The target is a tetratricopeptide repeat protein from Burkholderia.

Target sequence: MAELDNELYERIGALSDAGDALMEDGDYEGALEKFRAGFDLLPEPKTNWEAGTWLMAAIGDANFLQEDYAAGCDNLGQAMHFPNAIGNPFLHLRLGQCQFELGNLDRAADELMRAYMAGGPELFEDEDARYLRFLATRAEGIETP

Starting minibinder: GREEILKFIKEAVKELEKVLEEGDREKAREKINELLKEFLEKFDSKYLYKYLLLILFSLYQKN

This is the structural model for those sequences.
């Protein structure tokens, strides 16, 4: 497995931490600036790095929270090429949510089902109830609150 | 606060790594569920909960 230089890892980590704090403050635009700066520091090919997975996930999350669902779909779709991304329930949740909001209901059902199978109903507890209710119309065995 | 939550996440990663070293992937999956439930009982950070999800499942899939 490829590993980043320690100094570079620390710089990327600091940018990620700053972005996370901005996310918690609701400053999604500021957070995106930090996450993108961290992502830009990754050596090519950027798909070698687990930090890329974390940064792309954070970017897609910010896109979703800003209701920029097209950007979310693009970034979360690209994140699937990064290490350990495919099958991760958070990534599939956010991608499915973005697809749902764009009206791409077949893709949304596929992604939300992947999220549900990996993370269970608890994954959806803090999410708008519409997403799990939608999934329940497309699949059997979905526990709804 | 935030520092306490990050410490929890760091310790959760170590706990999951230990279970993964034992080779029982079903037990590791159960450990993930336990850690997520414990987080929700102790903390009220929706954002850092999703960060915990990302990290634990990334580690699980790596191994």
């Amino acid at each position: 497995m490829a590993e980043l230089d320690n100094e570079l890892y620390e710089r990327i980590g600091a940018l990620s931490d700053a972005g996370d704090a901005l996310m918690e403050d609701g400053d999604y635009e500021g957070a995106l600036e930090k996450f993108r700066a961290g992502f830009d520091l990754l050596p090519e090919p950027k798909t070698n790095w687990e930090a890329g997975t974390w940064l792309m996930a954070a970017i897609g999350d910010a896109n979703f929270l800003q209701e920029d669902y097209a950007a979310g779909c693009d970034n979360l779709g690209q994140a699937m090429h990064f290490p350990n991304a495919i099958g991760n329930p958070f990534l599939h949740l956010r991608l499915g949510q973005c697809q749902f909001e764009l009206g791409n209901l077949d893709r949304a059902a596929d992604e939300l089902m992947r999220a549900y199978m990996a993370g269970g109903p608890e994954l959806f507890e803090d999410e708008d109830a519409r997403y799990l209710r939608f999934l329940a119309t497309r699949a059997e065995g979905i526990e709804t609150p | 606060g935030r520092e306490e939550i990050l410490k929890f996440i760091k310790e959760a990663v170590k706990e999951l790594e230990k279970v993964l070293e034992e080779g029982d992937r079903e037990k590791a999956r159960e450990k993930i569920n336990e850690l997520l439930k414990e987080f929700l009982e102790k903390f009220d950070s929706k954002y850092l909960y999703k960060y915990l999800l990302l990290i634990l499942f990334s580690l699980y899939q790596k191994n």

All structures and effects described here were computed, not measured in experiments.

## Design 1: p.Ser58Met

The mutation p.Ser58Met replaced a serine on the binder's third helix that only grazed target Trp54, Asn84 and Asn88. Computed binding went up sharply, and this became the parent sequence. The methionine lay against target Thr53, Trp54 and Asn84, probably filling space that serine left empty. Binder Leu54 also gained contact with target Phe90 and Leu91, while binder Phe57 lost target Ala118.

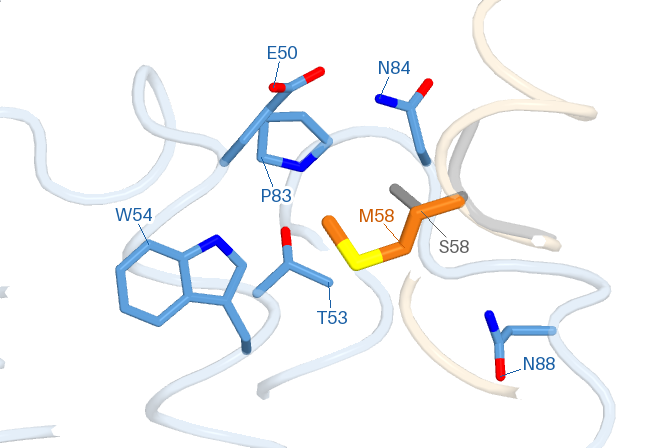
The p.Ser58Met site, with the old side chain gray, the new one orange, and target residues including Thr53, Trp54 and Asn84 blue. Dashes in these pictures mark polar contacts in a single prediction; the discussion ignores those that don't recur across predictions.

## Design 2: p.Phe57Lys

Next door, p.Phe57Lys exchanged a binder ring resting on target Pro89 for a charged chain. The design was a far poorer predicted binder and was dropped. It could not be placed reliably on the target; losing a nonpolar partner for the proline is one plausible cause.

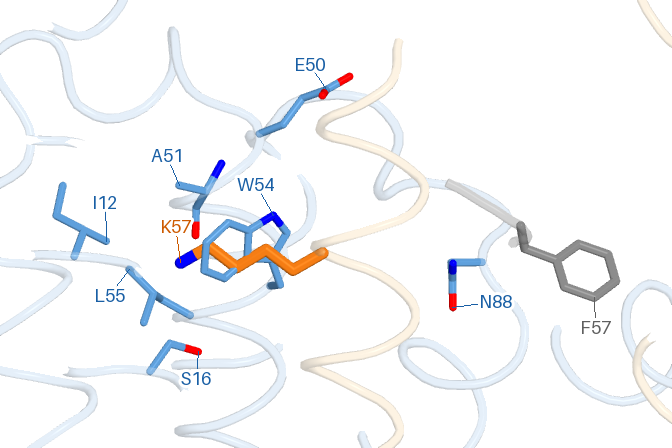
The p.Phe57Lys variant laid onto the parent's pose, with target Glu50, Trp54 and Asn88.

## Design 3: p.Phe57Gly

With p.Phe57Gly, the side chain covering target Pro89 was removed altogether. This underperformed badly in silico. Glycine only brushed target Asn88, and binder Arg29 lost its hydrogen bond to the backbone of target Ala118. Lost packing and a more flexible helix may both have contributed.

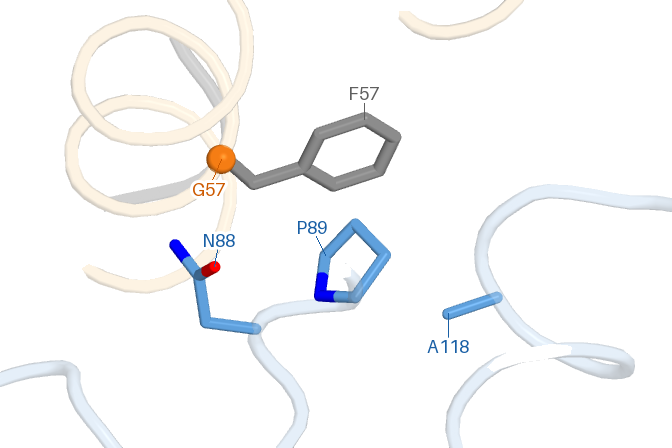
The p.Phe57Gly site with target Asn88, Pro89 and Ala118.

## Design 4: p.Lys62Asn

Near the binder's C terminus, p.Lys62Asn replaced a lysine that touched target Asn84 and formed a salt bridge with target Glu50. The variant was predicted to bind worse, so lysine stayed. Asparagine kept only the Asn84 contact, suggesting that reaching the glutamate with a positive charge mattered.

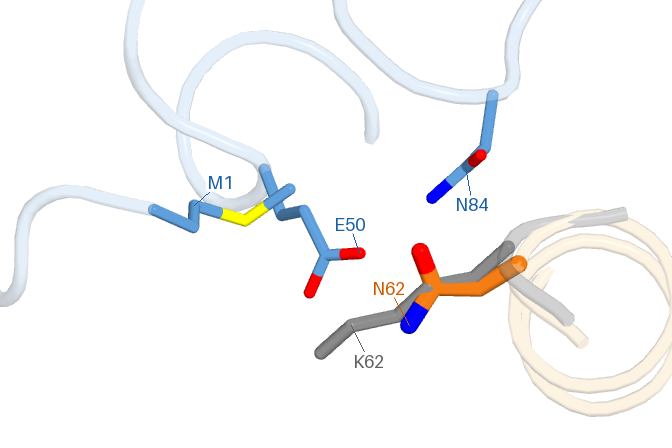
The p.Lys62Asn site with target Glu50 and Asn84.

## Design 5: p.Phe57Val

The mutation p.Phe57Val put a small, branched hydrophobe in place of the ring on target Pro89. Computed binding fell steeply, and phenylalanine was retained. No dependable binding geometry emerged, so the contacts offered no explanation, though nonpolar character alone seemed insufficient.

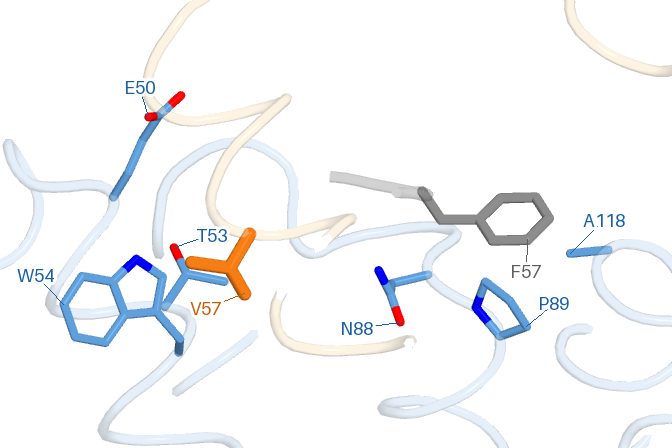
The p.Phe57Val variant laid onto the parent's pose, with target Asn88, Pro89 and Ala118.

## Design 6: p.Tyr51Lys

In p.Tyr51Lys, lysine replaced a third-helix tyrosine that had no consistent target partner. The mutation was expected to enhance affinity greatly and joined p.Ser58Met in the parent sequence. The lysine formed a salt bridge with target Asp20, and binder Lys46 gained another with target Asp126. An idle position had apparently become a good match for an acidic patch.

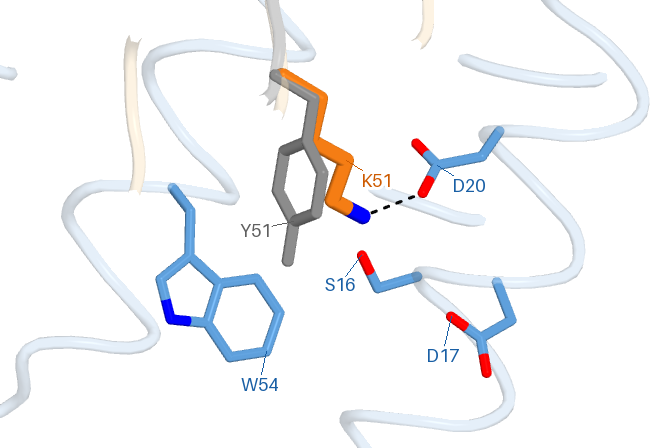
The p.Tyr51Lys site with target Ser16, Asp17, Asp20 and Trp54.

## Design 7: p.Lys51Glu

The charge paired with target Asp20 was then reversed by p.Lys51Glu. This was a poorer predicted binder and was not kept. Glutamate sat close to the aspartate, where repulsion was likely, and the salt bridge between binder Lys46 and target Asp126 also disappeared.

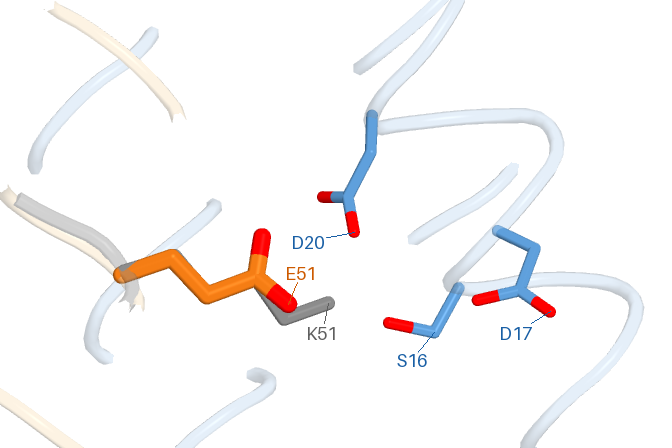
The p.Lys51Glu site with target Ser16, Asp17 and Asp20.

## Design 8: p.Leu54Lys

Binder Leu54, changed by p.Leu54Lys, nestled among target Trp54, Ala57, Phe90 and Leu91, its backbone hydrogen-bonded to target Asn88. The design was predicted to bind far worse and was discarded. Its position on the target was uncertain, but burying a charge in so nonpolar a pocket would presumably be costly.

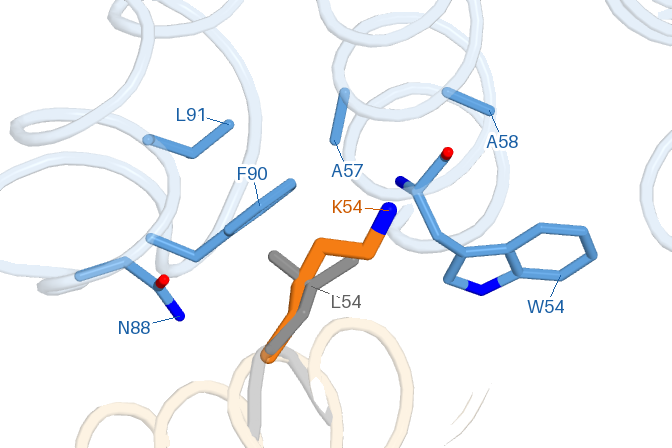
The p.Leu54Lys variant laid onto the parent's pose, with target Trp54, Ala57, Phe90 and Leu91.

## Design 9: p.Lys50Trp

The mutation p.Lys50Trp replaced a lysine that leaned on target Phe90 and paired with target Glu127, close to the like charge of target Arg94. Computed binding was essentially unchanged, and the parent sequence stood. Tryptophan contacted target Phe90, Leu93, Leu123 and Glu127, while binder Lys46 switched its salt bridge from target Asp126 to Glu127. The added packing may simply have offset the lost ion pair at position 50.

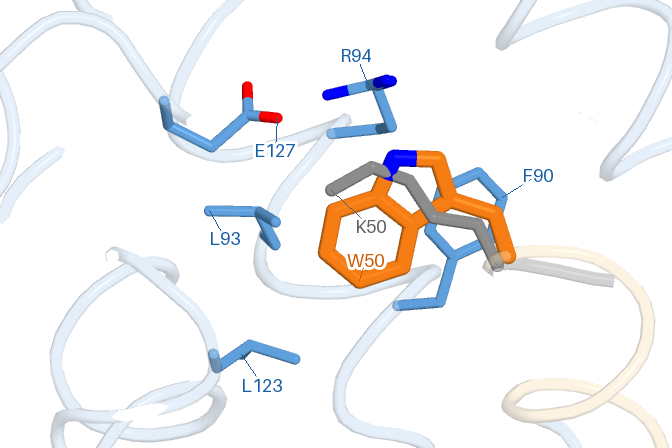
The p.Lys50Trp site with target Phe90, Leu93, Arg94, Leu123 and Glu127.

## Design 10: p.Gln61Leu

In p.Gln61Leu, the outgoing glutamine touched target Gly87 and hydrogen-bonded to the backbone of target Ile86. The variant outperformed the parent sequence in silico and took its place. Leucine lay along the target loop at Asn84, Gly87 and Asn88. Covering this loop was probably worth more than a hydrogen bond for which water could compete.

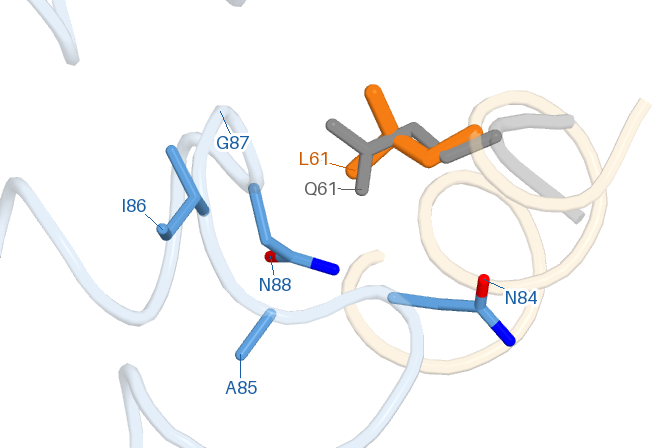
The p.Gln61Leu site with the target loop from Asn84 to Asn88.

## Design 11: p.Leu61Ile

Next, p.Leu61Ile swapped the leucine on target Asn84, Gly87 and Asn88 for its isomer. Predicted affinity held about level, and leucine remained. Isoleucine met the same residues, suggesting that the loop accepted nonpolar bulk with either branching pattern.

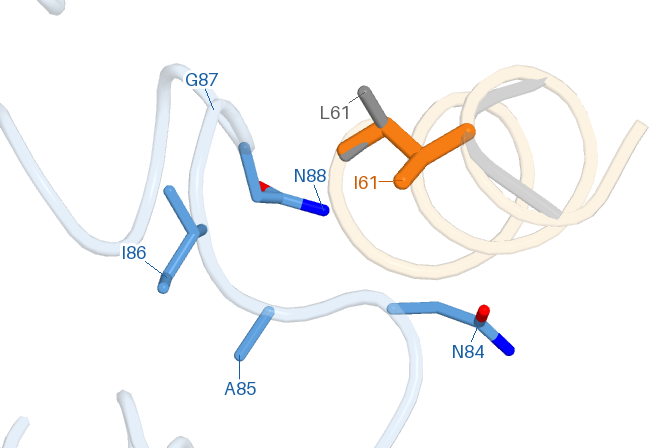
The p.Leu61Ile site with target Asn84, Gly87 and Asn88.

## Design 12: p.Asp44Lys

In a binder loop, p.Asp44Lys reversed the charge of a residue with no lasting target contact. It made no appreciable difference to computed binding and was not carried forward. Lysine found no partner either, so extra positive charge seemed of little use without an acidic group in reach.

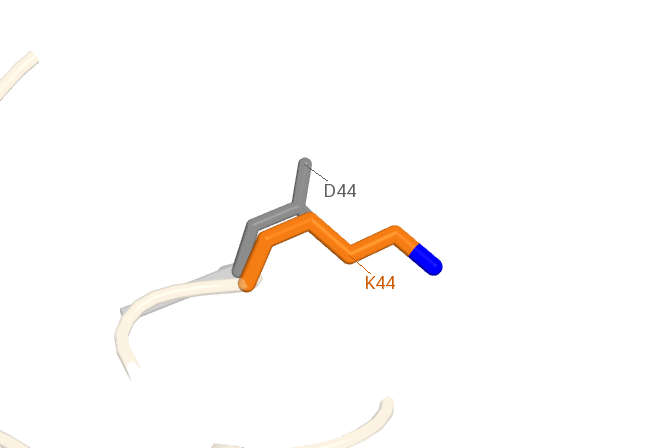
The p.Asp44Lys site, with no target residue near enough to draw.

## Design 13: p.Phe57Val

The ring on target Pro89 was again replaced through p.Phe57Val, now in a binder carrying Lys51 and Leu61. The mutation was expected to reduce affinity, though less severely than before, and was rejected. Valine touched target Asn88 and Pro89, but binder Leu53 lost target Phe90 and Leu123, and binder Arg29 lost its hydrogen bond to target Ala118. The larger ring may help seat these other residues.

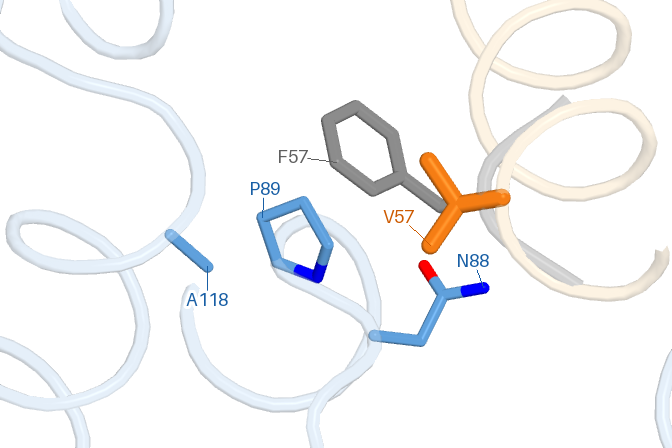
The p.Phe57Val site with target Asn88, Pro89 and Ala118.

## Design 14: p.Leu54Trp

With p.Leu54Trp, a large aromatic replaced the leucine among target Trp54, Ala57, Phe90 and Leu91. Computed binding dropped markedly, so leucine stayed. Tryptophan traded target Leu91 for Ala58. Farther away, binder Arg2 lost target Asp17 and Ala21, and binder Ser45 lost its hydrogen bond to target Glu24, as though the bulky ring had levered the binder out of position.

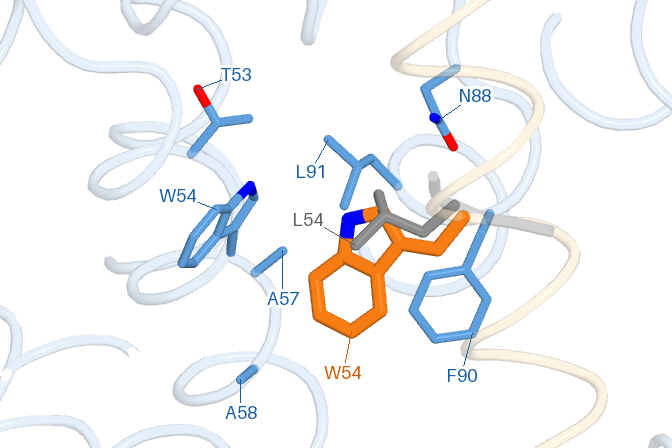
The p.Leu54Trp site with target Trp54, Ala57, Ala58, Phe90 and Leu91.

## Design 15: p.Leu54Met

The mutation p.Leu54Met exchanged the leucine in that same nonpolar pocket for an unbranched chain. The design was predicted to bind about as well as the parent sequence, which was retained. Methionine kept target Trp54, Ala57 and Phe90, though not Leu91. Being uncharged and close to leucine in size probably let it fit where lysine and tryptophan had not.

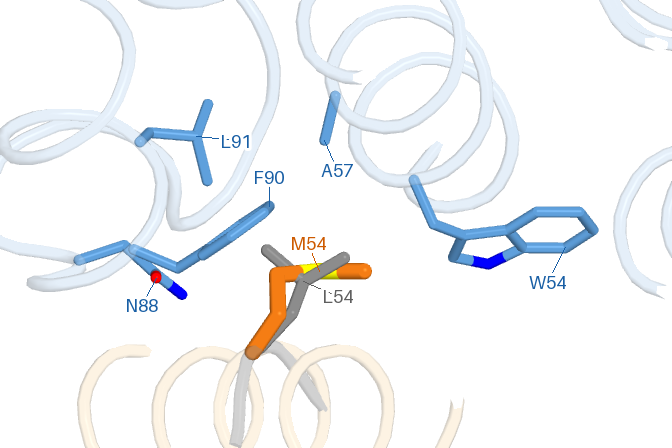
The p.Leu54Met site with target Trp54, Ala57, Phe90 and Leu91.

## Design 16: p.Met58Asn

Binder Met58, which by now touched target Glu50, Thr53, Trp54 and Asn84, was made short and polar by p.Met58Asn. The variant underperformed in silico and was set aside. Asparagine hydrogen-bonded to the backbone of target Pro83 and Asn84 but, like serine, seemed unable to match methionine's packing.

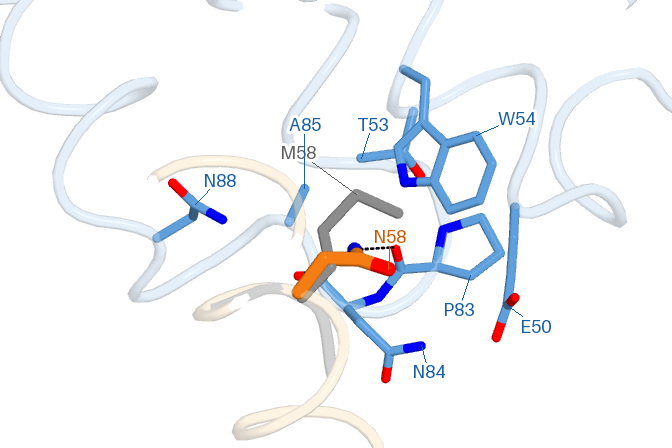
The p.Met58Asn site with target Thr53, Trp54, Pro83 and Asn84.

## Design 17: p.Lys50Arg

In p.Lys50Arg, arginine replaced the lysine contacting target Phe90 and Glu127. Computed binding hardly moved, and lysine was kept. Arginine reproduced the packing and the salt bridge, and likewise sat near target Arg94, presumably leaving the same balance of attraction and repulsion.

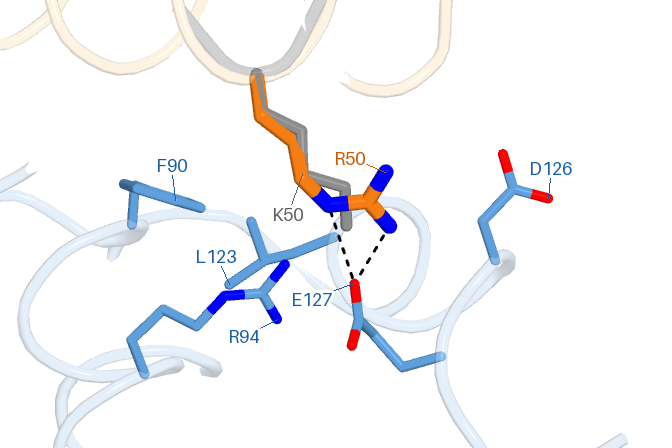
The p.Lys50Arg site with target Phe90, Arg94 and Glu127.

## What the predictions favored

The best design carried p.Ser58Met/p.Tyr51Lys/p.Gln61Leu and was predicted to bind far better than the start.

Final sequence: GREEILKFIKEAVKELEKVLEEGDREKAREKINELLKEFLEKFDSKYLYKKLLLILFMLYLKN

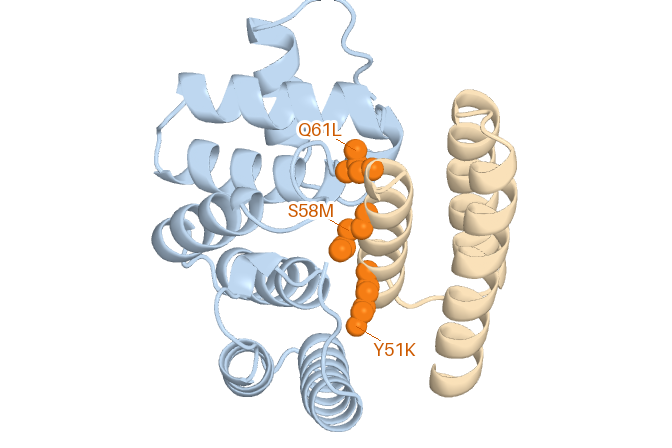
The final complex, with the target pale blue, the binder pale orange and the mutated side chains as orange spheres.

The predictions favored a nonpolar face on the binder's third helix: leucine or methionine at 54 between target Trp54 and Phe90, phenylalanine at 57 on target Pro89, methionine at 58 against target Thr53 and Trp54, and leucine or isoleucine at 61 over the target loop around Gly87. Flanking that face, they favored binder lysines at 51 and 62, paired with target Asp20 and Glu50 respectively. Binder position 50 tolerated lysine, arginine or tryptophan, and 44 took either charge.

The binder changes to avoid were lysine or a bulky ring at 54, loss of the ring at 57, an acid at 51, loss of the positive charge at 62, and polar side chains at 58 or 61, even ones that made hydrogen bonds.